This site on a bacterial DUF362 domain-containing protein posed a mixed chemical problem. Its loops presented aromatic and aliphatic side chains among polar groups, with arginines and glutamates nearby, so a binder had to cover the greasy surface while leaving the charges either paired or in water.

Target sequence: MTRVALVKGDDRRANIRRALELIQGDVELRGQRPLIKVNFVSTYHPLCATRVEAARAVLEFLQDRGEKHVVVAEGSAFGNTSRGFREYGYDSLTKEYGVELIDLNDPDRWEVAYVIHPDLKPHPVKIAPVMMDPEMYIISLTRLKTHQMVGVTLTAKNVIMGSLMLMDKNRMHPSEAGNRVLDYNLFTLMQHLHINLGILDGFEGMEGNGPVNGEPVDHRVALAGTDYLAVDRVGTEVMGVDFDDIRYLNYLWDQGFGEGNLEKIQIIGEKIENCRRTYQMADRFLRMRRQEKKGSYQDLALPPG

Starting minibinder, 71 residues: SVEELKQIVKTLVEIFYKLLEALGDVLAAKGRSGGPDKKKLREAAQAIEQAMSNVRRAIDLLDELVDKLEQ

This is the structural model for those sequences.
Amino acid sequence: MTRVALVKGDDRRANIRRALELIQGDVELRGQRPLIKVNFVSTYHPLCATRVEAARAVLEFLQDRGEKHVVVAEGSAFGNTSRGFREYGYDSLTKEYGVELIDLNDPDRWEVAYVIHPDLKPHPVKIAPVMMDPEMYIISLTRLKTHQMVGVTLTAKNVIMGSLMLMDKNRMHPSEAGNRVLDYNLFTLMQHLHINLGILDGFEGMEGNGPVNGEPVDHRVALAGTDYLAVDRVGTEVMGVDFDDIRYLNYLWDQGFGEGNLEKIQIIGEKIENCRRTYQMADRFLRMRRQEKKGSYQDLALPPG
Amino acid sequence: SVEELKQIVKTLVEIFYKLLEALGDVLAAKGRSGGPDKKKLREAAQAIEQAMSNVRRAIDLLDELVDKLEQ
Repeated sequence: MTRVALVKGDDRRANIRRALELIQGDVELRGQRPLIKVNFVSTYHPLCATRVEAARAVLEFLQDRGEKHVVVAEGSAFGNTSRGFREYGYDSLTKEYGVELIDLNDPDRWEVAYVIHPDLKPHPVKIAPVMMDPEMYIISLTRLKTHQMVGVTLTAKNVIMGSLMLMDKNRMHPSEAGNRVLDYNLFTLMQHLHINLGILDGFEGMEGNGPVNGEPVDHRVALAGTDYLAVDRVGTEVMGVDFDDIRYLNYLWDQGFGEGNLEKIQIIGEKIENCRRTYQMADRFLRMRRQEKKGSYQDLALPPG
Repeated sequence: SVEELKQIVKTLVEIFYKLLEALGDVLAAKGRSGGPDKKKLREAAQAIEQAMSNVRRAIDLLDELVDKLEQ
């Protein structure tokens, strides 16, 4: 049975550390190099960003397990990623933990994948190769938050969007094909990527018009699990979000990328009812989602390769 | 000042996401429309996409300047 840790408490770092300890028996790197994919979105909006204290909790967990040569990576959507590392306090981690900080927005190092662009034809996009590398143990570490276009940004979207080169991030946004194309493109790109451990820092979440125009939520939770889809499923539950409205996560579930059935997920730690806090969704997200055709992604099928 | 430039960048990022929201609304309306209305909505969407591109360009230029001035 798939396991997801759910913790609530008054200390961000302790919550994340405890969540990891509860599922530590599932964490198995097998010689892979750990990479912590944090989430900035904007290097000018601290509320949207992964707090460095969350990263410290993960780094100490890895250090206690003897893991070395840890990478902390991000490719911010707005503002220079190195500025984000500096402004959000990540630069200190190099001295404290010996980590390597990597900007995923490297125009000289990329692999090609394909998405559907506004003309409903395949378009090449560039992905950071380190995020595709099977020798990397990818740890998705992000804040609980709503997203104006796809409902939520959780462990899956964090890795997908952060792995794209900067100019290609904008190509993920819908155009002629409507909003469902973004969900399909997220699903398509995840097939080239992997997440070994998902962590949601919900000490302070964001509701409303995320990813940058939202409001803080004092929620004091943390979630962790090695099935990132199950982590995101439980994440939507504690946020009071209807999982059926989150298309890209349902596409991933339908194709066997993880567990989305709450009844098949063992929640370790707190009970969901003790952690549930209804987040205000983006102003028009729910209206738009319910007016659009509920989707088989097969309606948007990409031609082969 | 550097602080004024940072505030300008912060505001432009917020505007970018509001334009994205507007784009989503126009595209949904286009999907429900036909004939001349669909053409006008397509043109409006293209104009919004261009505005988003211009805002990103401004953000990138100002971010480079902020980075230089903070060194």

The binder's first helix ran from target Tyr44 and His45, past Phe78, to Glu176. Its second helix also met Phe78 and reached target Arg83 and Arg86. All structures and changes in binding were computed, not measured.

## Trial 1: E14F and E21L

Binder Glu14 hydrogen-bonded with target His45 and Asn213, while binder Glu21 lay against Arg284, near the like charge of Asp283. I tagged the pair a large loss; the binder was now predicted to bind far less readily. Phe14 touched only Asn213, Leu21 met Gln148, and binder Tyr17 and Arg42 lost contact with target Val41 and Glu176, respectively. The missing hydrogen bonds may have contributed, but neither substitution was tested alone. The start remained the running best.

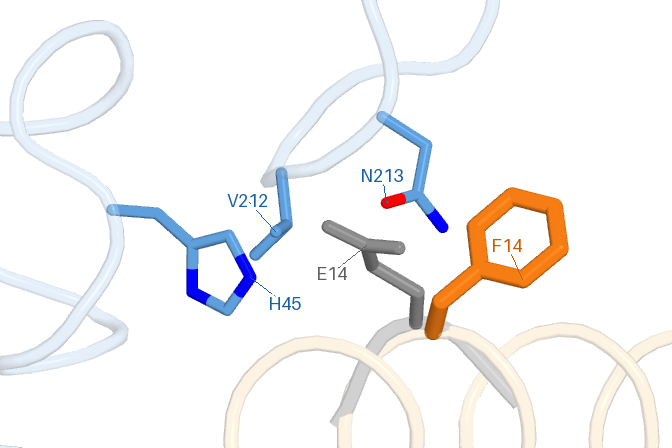
E14F beside target His45, Val212 and Asn213, with the old side chain gray, the new one orange and target residues blue. Only one of the repeated predictions is pictured each time, with dashes for its possible hydrogen bonds; a bond that most other predictions lack is treated as absent in the text.

## Trial 2: D25Q

Binder Asp25 formed salt bridges with target Arg284 and Arg287. I called D25Q neutral for predicted binding. Gln25 gave up both bridges but still rested against Arg284, suggesting that the charge pairing was worth little on balance. Asp25 stayed.

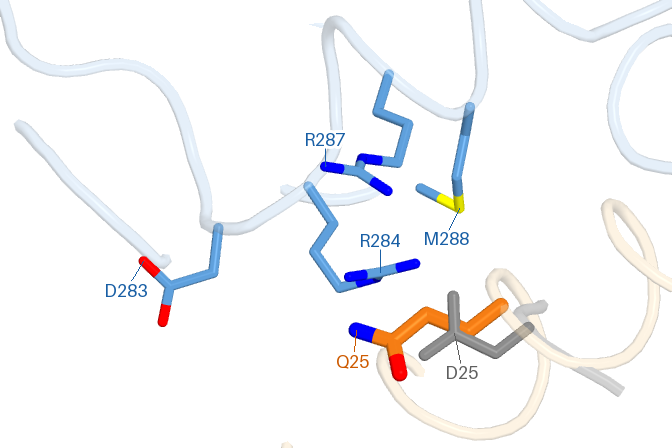
D25Q with target Asp283, Arg284, Arg287 and Met288.

## Trial 3: V13L

Binder Val13 sat among target His45, Phe78 and Val212. Against the running best, V13L was predicted to make a far poorer binder. Leu13 lost Val212, and binder Lys10 and Glu14 lost their hydrogen bonds with His45. Leucine branches farther from the backbone than valine, and that shape probably disturbed the fit of its neighbours. It was dropped.

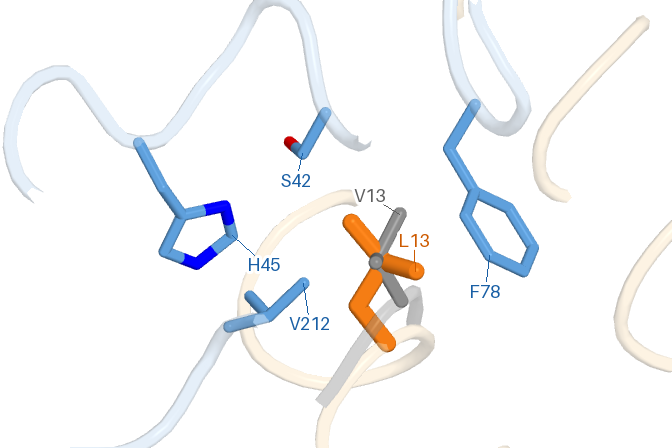
V13L among target Ser42, His45, Phe78 and Val212.

## Trial 4: V9M

Binder Val9 leaned on target Tyr44. I tagged V9M a loss; the modelled binder now bound less readily. Met9 kept that contact, but binder Lys6 and Asp63 no longer lay against the ring. New contacts, including a salt bridge from Lys6 to target Glu87, did not compensate. The longer side chain may have crowded Tyr44, and Val9 was retained.

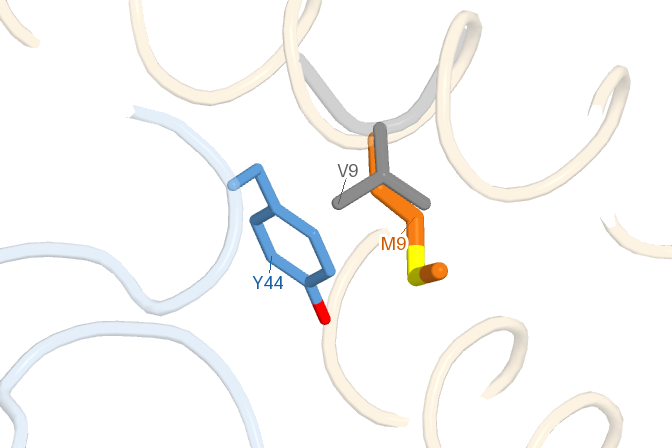
V9M next to target Tyr44.

## Trial 5: F16W and E21S

Binder Phe16 touched target Phe78, and binder Glu21 sat against Arg284, close to Asp283. I called the pair a winner for predicted binding. Trp16 spanned Phe78 and His173, while Ser21 made a backbone hydrogen bond with Arg284. The broader ring, relief of repulsion from Asp283, or both could explain the gain. Both substitutions entered the running best.

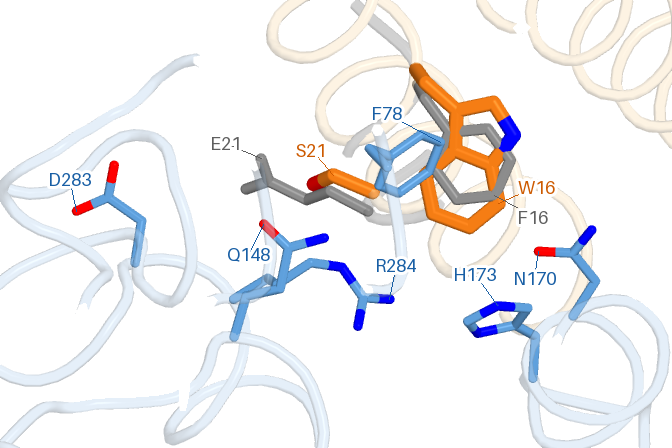
F16W and E21S with target Phe78, His173, Asp283 and Arg284.

## Trial 6: K30R

Binder Lys30 formed a salt bridge with target Glu176. Against the new running best, K30R left predicted binding about unchanged. Arg30 preserved the bridge, and binder Leu27 also reached Glu176. One long cation apparently served as well as the other, so Lys30 stayed.

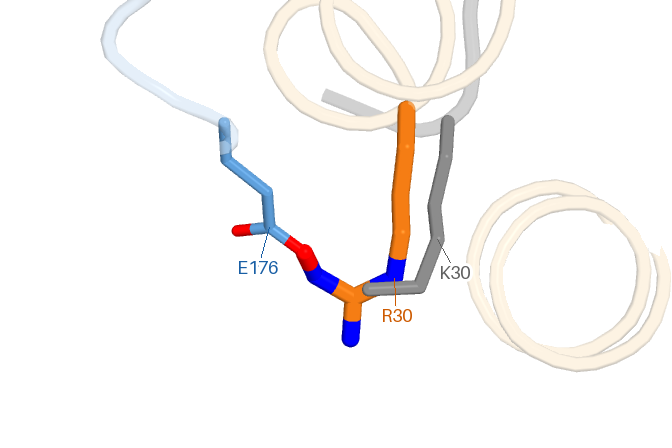
K30R beside target Glu176.

## Trial 7: V13I

This trial returned to binder Val13, between target His45, Phe78 and Val212. I tagged V13I a tie; the binder was expected to bind as before. Ile13 kept those partners and added Ser42 and Tyr44. Isoleucine shares valine's branch at the beta carbon, which may be why it fitted where leucine had not. The extra contacts brought no evident benefit, and Val13 remained.

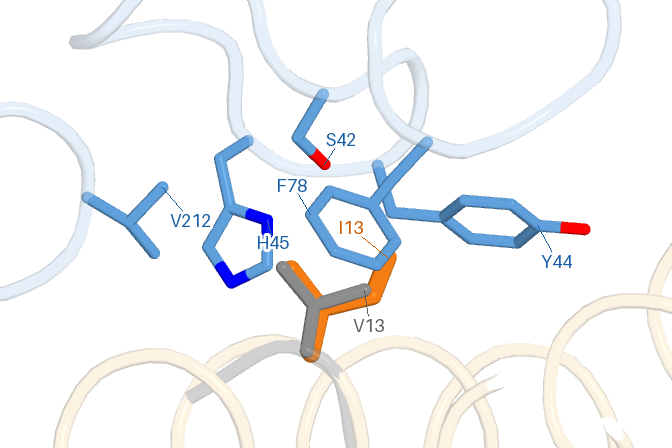
V13I among target Ser42, Tyr44, His45, Phe78 and Val212.

## Trial 8: V13L

Leucine again replaced binder Val13 at target His45, Phe78 and Val212, now with Trp16 and Ser21 in the binder. I called it a heavy loser for predicted binding. The Val212 contact and the neighbouring hydrogen bonds to His45 vanished as before, which pointed to a local mismatch of shape. The running best stood.

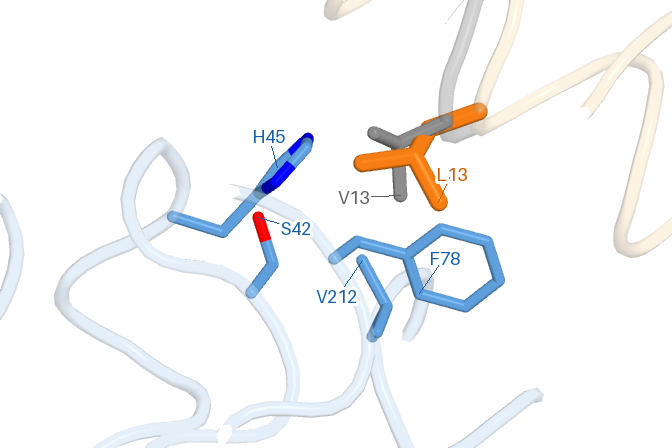
V13L with target Ser42, His45, Phe78 and Val212.

## Trial 9: K18H

Binder Lys18 only grazed target Asn213. Compared with the running best, K18H was predicted to give much the same binder. His18 settled more fully against Asn213, but this peripheral contact seemed to matter little and the substitution was not kept.

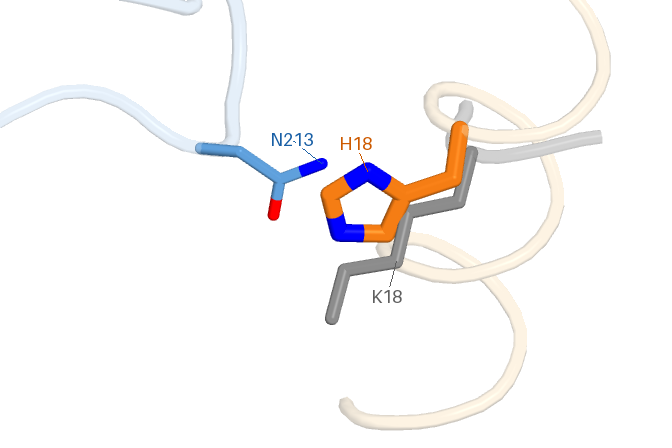
K18H near target Asn213.

## Trial 10: E14F and L20Q

Binder Glu14 hydrogen-bonded with target His45 and Asn213, and binder Leu20 lay on Met149 and His173. I tagged the pair even; in the model, the binder bound about as readily as before. Phe14 again kept only Asn213, while Gln20 retained Met149, left His173 and hydrogen-bonded to Gln148. That bond may have offset a cost of Phe14, or Phe14 may have cost little and E21L driven the loss in trial 1. Neither substitution was carried forward.

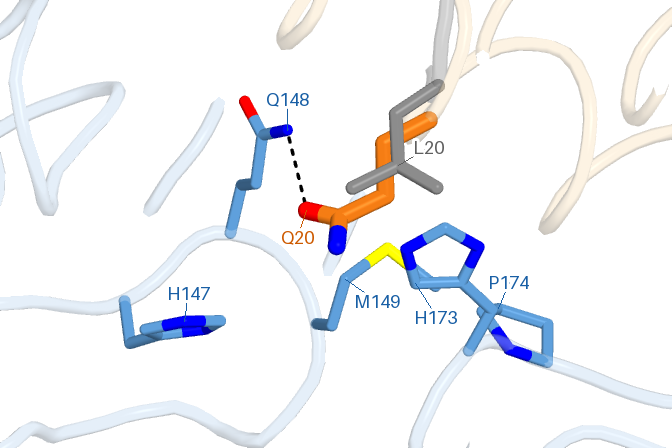
L20Q with target His147, Gln148, Met149, His173 and Pro174.

## Trial 11: D67I

Asp67, on the binder's second helix, formed a salt bridge with target Arg86. Against the running best, D67I was predicted to yield a better binder. Ile67 traded the bridge for contact with Asn80 and Arg83, and binder Val66 also met Arg83. Arginine has a hydrocarbon stem, and covering it was plausibly worth more than an ion pair competing with water. D67I joined the running best.

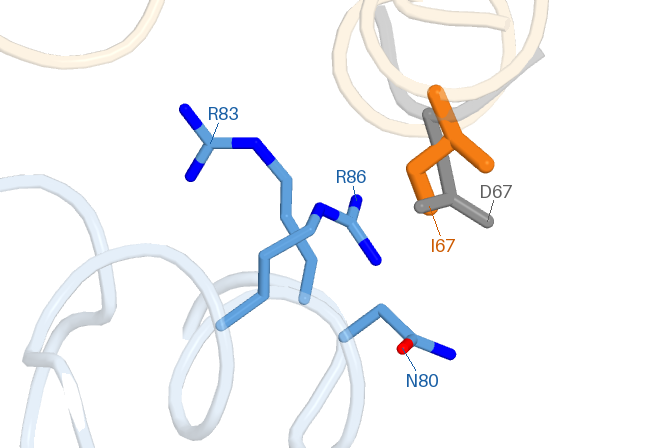
D67I with target Asn80, Arg83 and Arg86.

## Trial 12: K30A

Binder Lys30 was still paired with target Glu176. I tagged K30A a gain; the binder was now predicted to bind more readily. Ala30 still touched Glu176, binder Lys38 took over the salt bridge, and binder Arg56 lost its hydrogen bond to target Asn170. Unlike lysine or arginine, alanine may have left room for Lys38, and it also suits a helix, though the contacts did not settle the cause. K30A was carried forward.

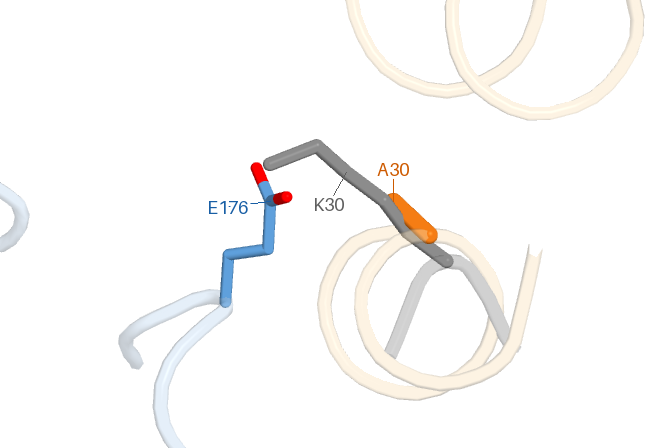
K30A beside target Glu176.

## Trial 13: L23F

Binder Leu23 rested on target Pro174. I called L23F neutral for computed binding. Phe23 kept Pro174 and extended to His173, but leucine apparently already covered the useful surface, and it stayed.

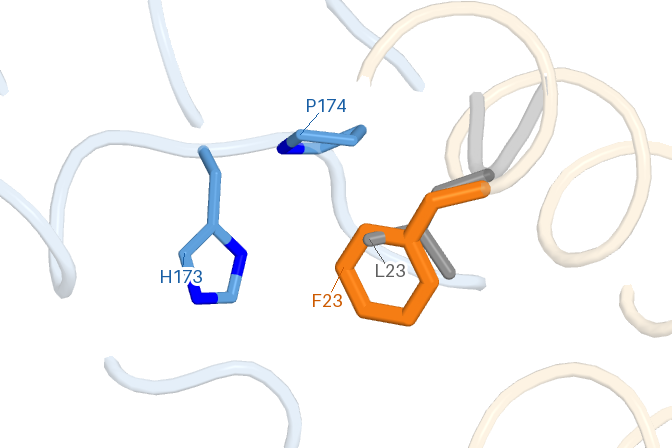
L23F with target His173 and Pro174.

## Trial 14: V9A and V13I

Binder Val9 touched target Tyr44, and binder Val13 touched His45, Phe78 and Val212. Against the running best, the pair was predicted to leave binding essentially unchanged. Ala9 still reached Tyr44, and Ile13 again added Ser42 and Tyr44. Since V13I alone had been neutral, position 9 seemed to tolerate shrinking better than lengthening. Neither substitution was kept.

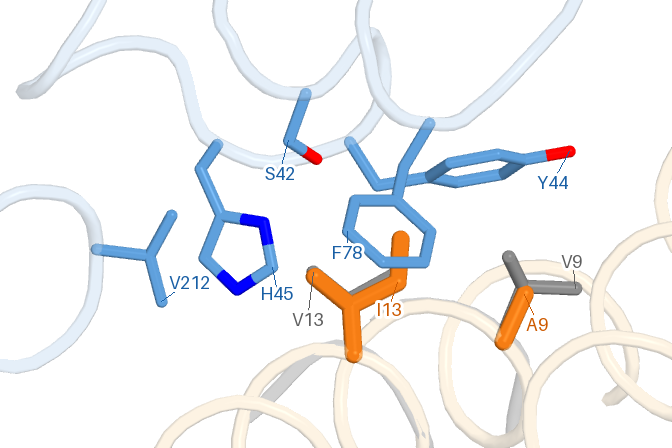
V9A and V13I among target Ser42, Tyr44, His45, Phe78 and Val212.

## The overall best

The design from trial 12, carrying F16W, E21S, K30A and D67I, was predicted to bind far better than the start, with a confidently modelled interface. That model no longer showed binder Trp16 touching target His173 or binder Ser21 bonding with Arg284, so those contacts were uncertain explanations for trial 5.

Final sequence: SVEELKQIVKTLVEIWYKLLSALGDVLAAAGRSGGPDKKKLREAAQAIEQAMSNVRRAIDLLDELVIKLEQ

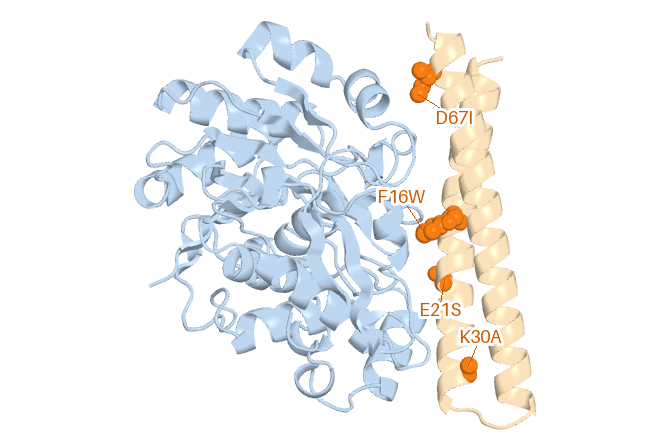
The final complex, with the target pale blue, the binder pale orange and side chains that differ from the start as orange spheres.

## What this target wants

The predictions favored a nonpolar core of binder Val13, Trp16, Tyr17 and Ile59 around target Phe78, continued by Leu20, Leu23 and Leu27 along target Pro174. Position 13 called for a beta-branched side chain, valine or isoleucine, and position 9 for a small one against target Tyr44. Tryptophan at 16 and a small, uncharged serine at 21 were favored as a pair.

Around this core, binder Lys10 and Glu14 hydrogen-bonded with target His45, Arg56 with Ala77, and Asp63 with Tyr44 and Asn80, though none of these binder residues was varied alone. The models preferred nonpolar isoleucine at 67 against target Asn80 and Arg83, and alanine at 30, with binder Lys38 and Arg42 pairing with target Glu176.

The predictions argued against leucine at 13, methionine at 9, and the combination of Phe14 with Leu21. They also gave no reason to preserve every salt bridge or to add bulk merely for more contacts.